Side-chain changes in a minibinder directed against Salmonella YiiZ

The target was the uncharacterized protein YiiZ of Salmonella typhimurium, or possibly one domain of it: ETILRLAYAENSQPVKDALHFLGQQVEEKTGGDIKVQYFPDGQLGGERELVELTQVGVVDITKVSSGLMESFSPEYGVFSLPYLFATVEEYYRVMDNPQVMEPVYQSTAAQGFIGVGWYDSGARNFYMSKAPIKRIEDLRGKKIRVMQSETAIQTLKLLGASPIAMSQAEVYTSLQQGILDGAENNEFALTIARHGEVARYYTYDMHTRIPDILLMSTLTLEKLTPEQQRIVEAAIKASIEFEKAAWDKEIEKTRLAAVKDFNVEFYEIDKKPFQEAVQPIYDGLKNKPRLYGLYQRIQTAKN

The starting design was a 67-residue minibinder: MRIFNFDADGREDQERYEIMLLKRLIRRRERRFRAHPYDPKRQERDEMLLKLLKEEYRKLKRKAEKE

Predicted complex (target, then binder):
Amino acid sequence: ETILRLAYAENSQPVKDALHFLGQQVEEKTGGDIKVQYFPDGQLGGERELVELTQVGVVDITKVSSGLMESFSPEYGVFSLPYLFATVEEYYRVMDNPQVMEPVYQSTAAQGFIGVGWYDSGARNFYMSKAPIKRIEDLRGKKIRVMQSETAIQTLKLLGASPIAMSQAEVYTSLQQGILDGAENNEFALTIARHGEVARYYTYDMHTRIPDILLMSTLTLEKLTPEQQRIVEAAIKASIEFEKAAWDKEIEKTRLAAVKDFNVEFYEIDKKPFQEAVQPIYDGLKNKPRLYGLYQRIQTAKN
Amino acid sequence: MRIFNFDADGREDQERYEIMLLKRLIRRRERRFRAHPYDPKRQERDEMLLKLLKEEYRKLKRKAEKE
């Protein structure tokens, strides 16, 4: 009997459901030879701590943002590039493509873990505490939380904002105290993280699509028989498809809850000025060979 | 199975790195634990983490010593 520890930080409902679906599939398809023990909602710490625990085999399976993964392997920074994907179909095609993703997933193996799959996390949008962003100039000088990602920092600077890198756990209090003028994330930040309580003006500029990455410890892979590895791989693939469907269903519920519980206001915006402002980040990609290489594979995989 | 196609070269260096990282994680958690946090849930989390980290450290140390 093998016990796998599956841990994750506070998260959206579709991702949590997919992780539990994954564990259920593994238990069922191994006939109980593998058992999954869950540590949900930050019981073992935030995402950076979870990567560290996975590196040393204490956690067998975890899920983290590709934005955080940039600090472990620069290639992951490509997914923080603004406006990289034109459509959801293009995004899914690229992320599901092993020719694109296998080298990225394997890039951390020497650090004790690899990527094994991904989950859709929608598009990231700005939300502000005092007034909505209705035009790109409204971002000028605004203190906006970003993940610890060089690419995200550069993107916000190009948009005219003043990015402040900090952990997700610090964002609510920083918005409440006025340290931040705003943040950026998908809609679940408004409800699950309760950011809608302290930053109720949400604008759909849709600047990035930053996938969640499923990670496994290399120590874990060494414990599994080839048949168990095949079962786990199949369960991961099934959980990815499960999550895509769950995402679509849960987004509308969370938008309604954000309005009802926090009086959140949602705004549409012309994206053209944003796309133009961030073009310089693409001009500099050749100076970052690992990032540029993945970017080229993505552009090829789009067609 | 492309997802699980990883190269195990340098296994001994990897084990030394993992042991070193475990020692740092244990020390970091012990410092946090000694700070006497006012949040009981955080203290319970740190106690559980220390137990898990120390168990894994002992397993990896025993494995490395037999090699």

The site had two main parts. The binder's N-terminal loop laid Phe4 against a largely hydrophobic patch including target Val116, Met216, Leu221 and Val232, while its two helices covered target Phe39, Leu44, Leu53, Val56 and Val58, beside the acidic Glu52. All structures and outcomes described here were computed and remain unverified by experiment. Each mutant was made from, and compared with, the best design so far, termed the incumbent.

The Arg45→Asn mutant was predicted to bind the target better. In the second helix, Arg45 had rested against target Gln43 and Leu44, whereas the shorter, neutral asparagine kept only Leu44. Hydrogen bonds appeared elsewhere, from binder Asn5 to target Gln106 and from binder Arg11 to target Thr218, so the benefit may have been indirect. This mutant became the incumbent.

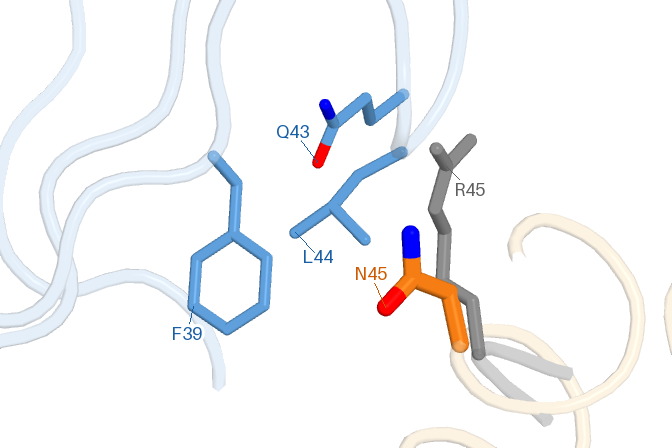
Arg45→Asn near target Phe39, Gln43 and Leu44, with the old binder laid onto the new pose (old side chain gray, new orange, target residues blue). These views use one predicted model apiece and draw its polar contacts as dashes; only those that persist from model to model count as bonds in the text.

As modelled, Phe6→Leu with Lys41→Arg would leave binding about the same. In the loop, Phe6 had contacted target Ile114, Thr218, Leu221 and Glu222, but leucine only grazed Ala110. Either basic residue at binder position 41 hardly reached target Gln43. New contacts from binder Met1 may have offset the losses. Neither change was kept.

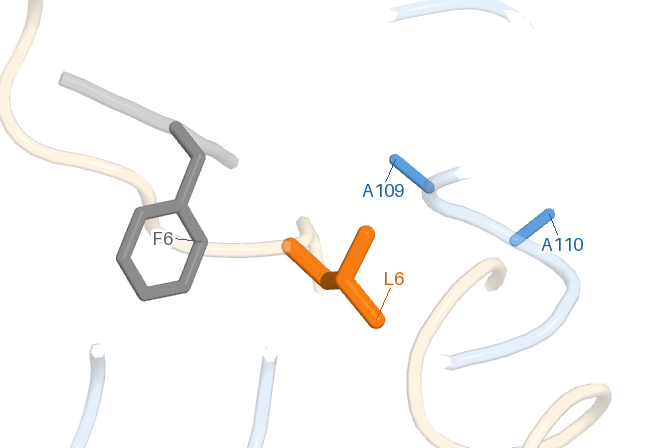
Phe6→Leu near target Ala109 and Ala110, with the old binder laid onto the new pose.

According to the prediction, Gln14→Arg with Leu52→Phe made the binder better at holding the target. The pose shifted, and position 14, in the first helix, gave up a hydrogen bond to the backbone of target Gln111 for glancing contact with Ala110 and Gly112. In the second helix, position 52 kept target Arg5 and exchanged Val58 for Phe39, a plausible aromatic partner. This comparison could not apportion the credit, and both changes were carried forward.

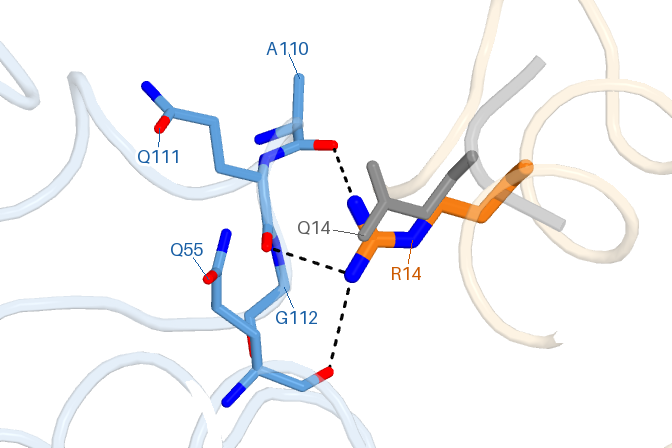
Gln14→Arg near target Gln55, Ala110, Gln111 and Gly112.

In the mutant combining Phe6→Trp and Leu21→Tyr, predicted recognition of the target was far poorer than in the incumbent. Binder Phe6 had lain against target Glu222, and binder Leu21 against target Gln55 and Val56. No reliable binding arrangement emerged, perhaps because one or both larger side chains lacked room.

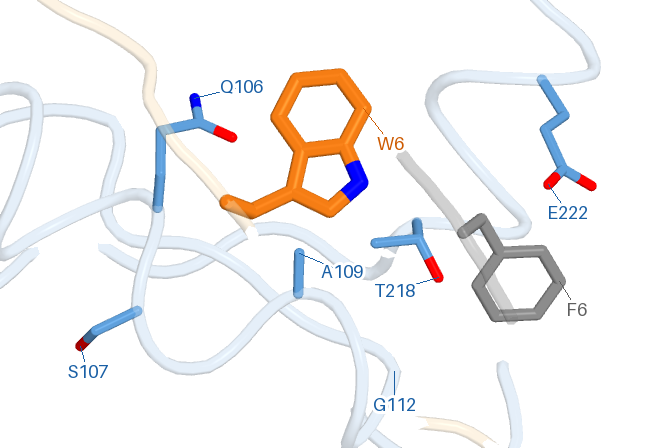
Phe6→Trp laid onto the earlier pose, near target Ala109, Thr218 and Glu222.

The Leu25→Tyr mutant was expected to bind far worse. From the first helix, Leu25 had packed against target Glu52 and Val56, and with tyrosine the binder could not be placed with confidence. The spot probably suited a compact aliphatic group better than a long, polar-tipped ring.

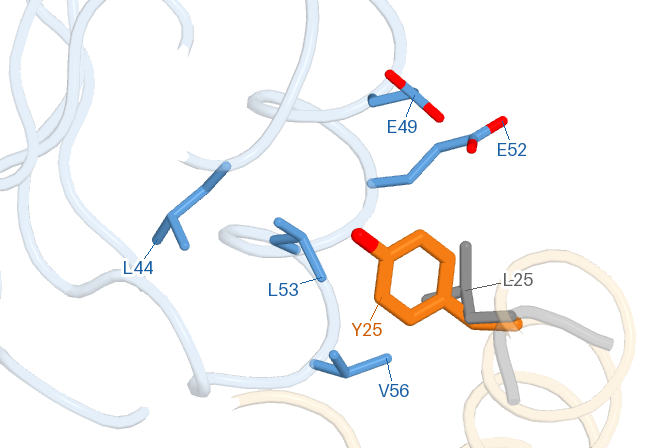
Leu25→Tyr laid onto the earlier pose, near target Glu52, Leu53 and Val56.

The binder change Leu53→Trp would, on this prediction, make binding weaker. The leucine had met the target's own Leu53. Tryptophan kept that contact, reached target Glu49 and hydrogen-bonded to the backbone of target Leu44. However, the pose moved and binder Leu22 and Leu25 both lost target Val56, suggesting that the local gains came at the first helix's expense.

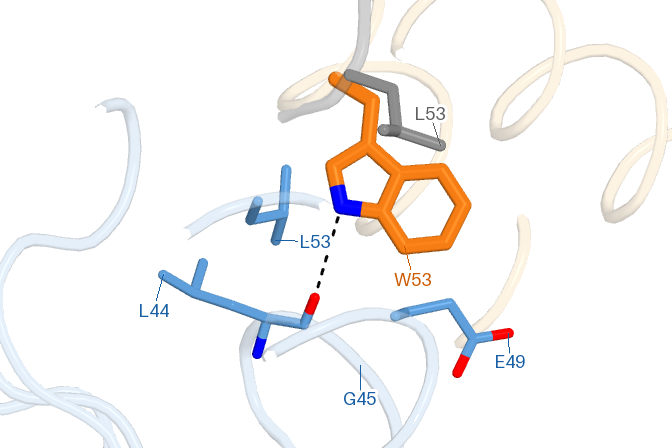
Binder Leu53→Trp near target Leu44, Glu49 and Leu53, with the old binder laid onto the new pose.

By the prediction, Leu22→Ile left the binder about as good at holding the target. Both isomers contacted target Val56 from the first helix, consistent with a position indifferent to where the side chain branched. The incumbent was retained.

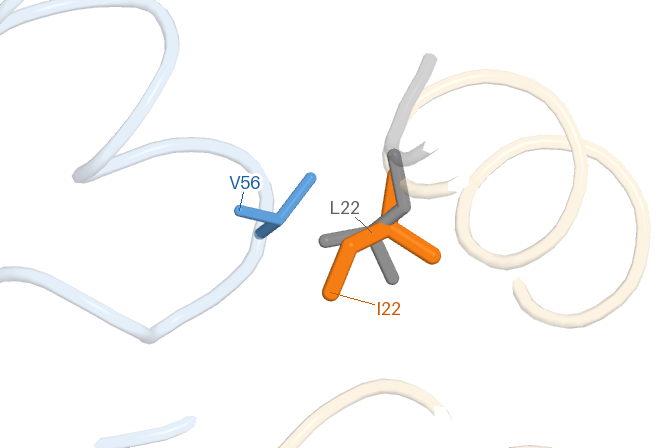
Leu22→Ile beside target Val56.

With Arg14→Trp and Leu25→Phe together, computed recognition was much poorer than in the incumbent. No dependable pose remained to show what replaced the light contact of Arg14 with target Ala110 and Gly112, or the packing of Leu25 against target Glu52 and Val56. A ring at position 25 was again suspect, although the loss of arginine could also have contributed.

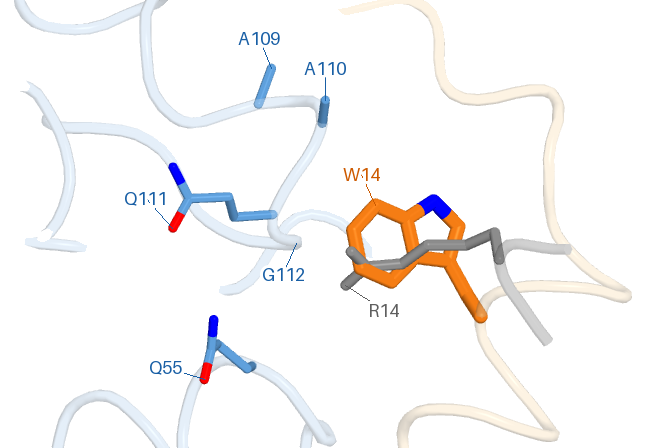
Arg14→Trp near target Gln55, Ala110, Gln111 and Gly112.

The mutant carrying Arg28→Gln and Arg32→His was predicted to bind far worse. Binder Arg28 had formed a salt bridge with target Glu52, which glutamine scarcely touched, and histidine lost the faint contact of Arg32 with target Glu49. Removing two positive charges from the first helix probably spoiled its match to this acidic surface.

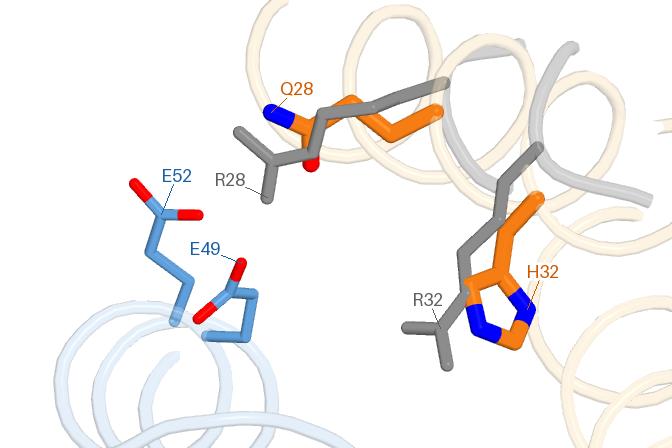
Arg28→Gln and Arg32→His near target Glu49 and Glu52.

In the model, Arg24→Leu with Arg32→Asn would make binding much weaker. Binder Arg24 had no consistent partner and Arg32 only brushed target Glu49, so direct contacts did not explain why no credible pose was found. Longer-range attraction to the target's glutamates may have been lost.

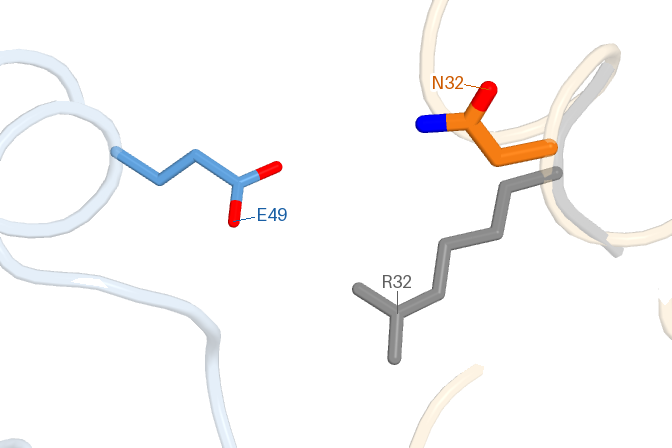
Arg32→Asn laid onto the earlier pose, near target Glu49.

According to the prediction, the reversion Arg14→Gln made the binder far worse at holding the target. Both residues only skimmed the surface around target Ala110, but binder Asn45 now lost target Gln43, and binder Phe52 lost target Phe39. This single change showed that Arg14 mattered alongside Phe52, possibly by influencing how the whole binder sat.

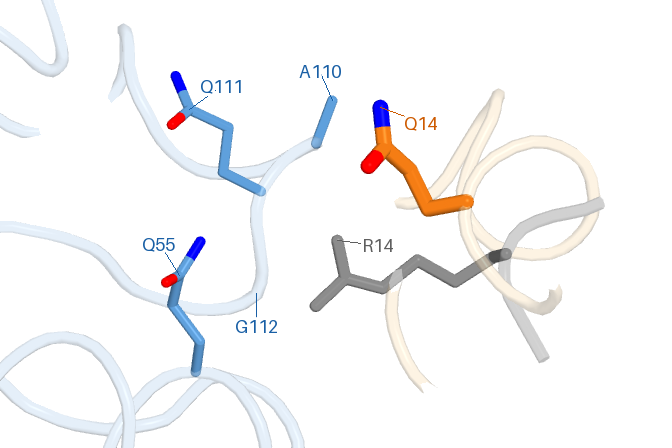
Arg14→Gln near target Gln55, Ala110, Gln111 and Gly112.

In the mutant pairing Phe6→Leu with Asn45→Asp, modelled recognition was far poorer than in the incumbent. The original residues had contacted target Glu222 and Gln43, respectively, and the mutant had no well-defined pose. Because Leu6 had been tolerated earlier, the new negative charge at position 45 seemed the likelier cause, although the backgrounds differed.

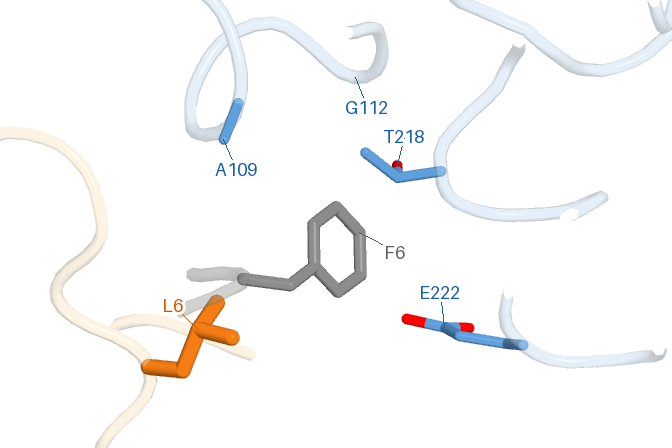
Phe6→Leu laid onto the earlier pose, near target Ala109, Gly112, Thr218 and Glu222.

The Phe52→Met mutant was expected to bind about as well as the incumbent. Flexible and hydrophobic, methionine preserved the contacts with target Arg5 and Phe39 and added Val58, suggesting that an aromatic ring was not essential. The change was not adopted.

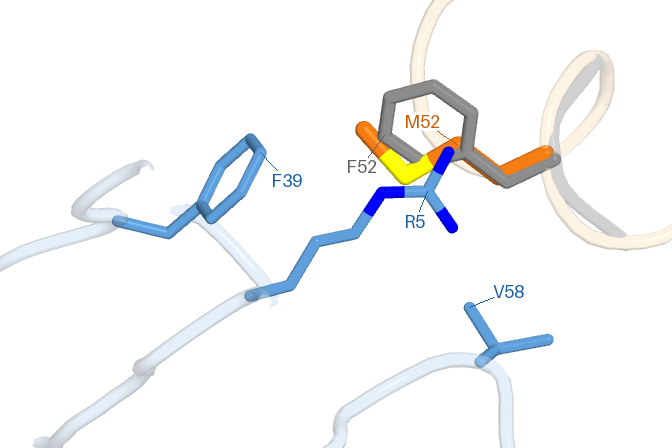
Phe52→Met among target Arg5, Phe39 and Val58.

Glu56→Asp would, on this prediction, make binding far weaker. Both acids contacted target Val58 from the second helix, so the local contacts offered little explanation. Aspartate is one methylene shorter and may have held its charge less comfortably beside that nonpolar residue.

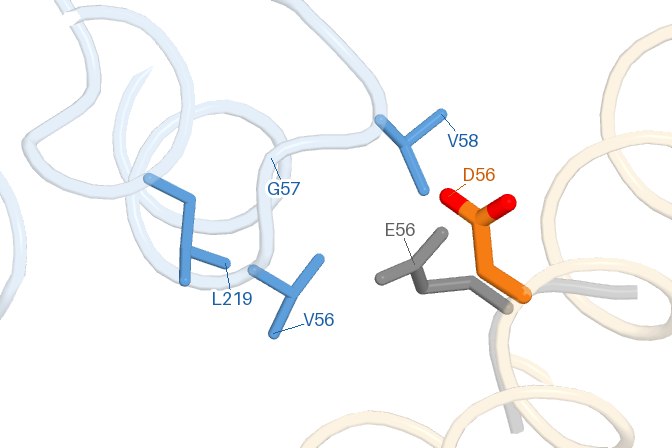
Glu56→Asp near target Val56, Gly57, Val58 and Leu219.

According to the prediction, Glu18→Gln with Glu56→Gln made the binder better at holding the target. Binder Glu18 had made only marginal contacts, whereas Gln18 hydrogen-bonded to target Thr218 and the backbone of target Gln55, and rested against Leu219. Binder Gln56 kept target Val58 and added a hydrogen bond to the backbone of target Val56. Unlike a carboxylate, an amide can donate to a backbone carbonyl, which may explain the joint gain. Both changes were kept.

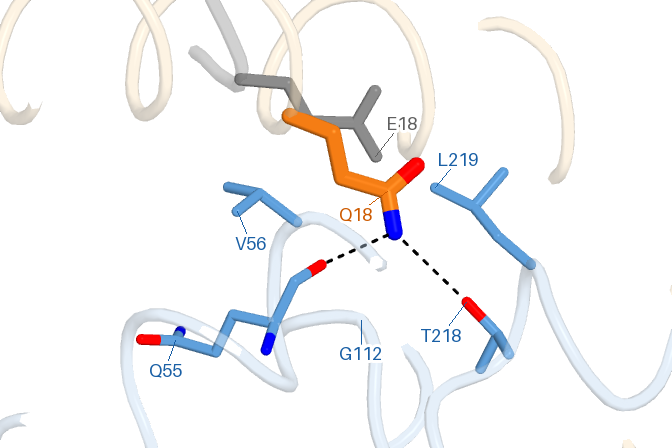
Glu18→Gln near target Gln55, Val56, Thr218 and Leu219.

The best design overall combined Gln14→Arg, Glu18→Gln, Arg45→Asn, Leu52→Phe and Glu56→Gln, and was predicted to bind far better than the start: MRIFNFDADGREDRERYQIMLLKRLIRRRERRFRAHPYDPKRQENDEMLLKFLKEQYRKLKRKAEKE

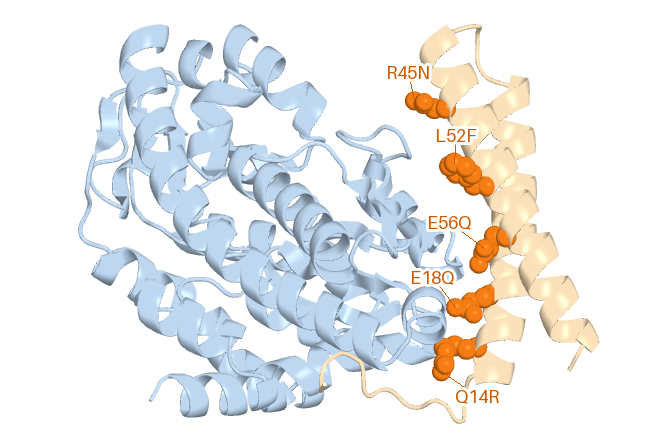
The final complex, with the target pale blue, the binder pale orange and the side chains that differ from the start as orange spheres.

In this confidently modelled interface, binder Ile3, Phe4 and Phe6 covered the region around target Val116 and Leu221, while binder leucines 21, 22, 25, 49 and 53 covered the surface around target Leu53 and Val56. On the binder, the predictions favored leucine at 25 and 53, and accepted leucine or isoleucine at 22 and phenylalanine or methionine at 52. They also favored neutral amides within reach of the target backbone: asparagine at 45 and, as a pair, glutamines at 18 and 56. Positive charge was preferred along the first helix, where Arg14 and Arg28 ultimately formed salt bridges with target Glu222 and Glu52, respectively. The predictions argued against bulky rings at binder positions 25 and 53, aspartate at 56 and possibly 45, and removing the first helix's arginines, even those that scarcely touched the target.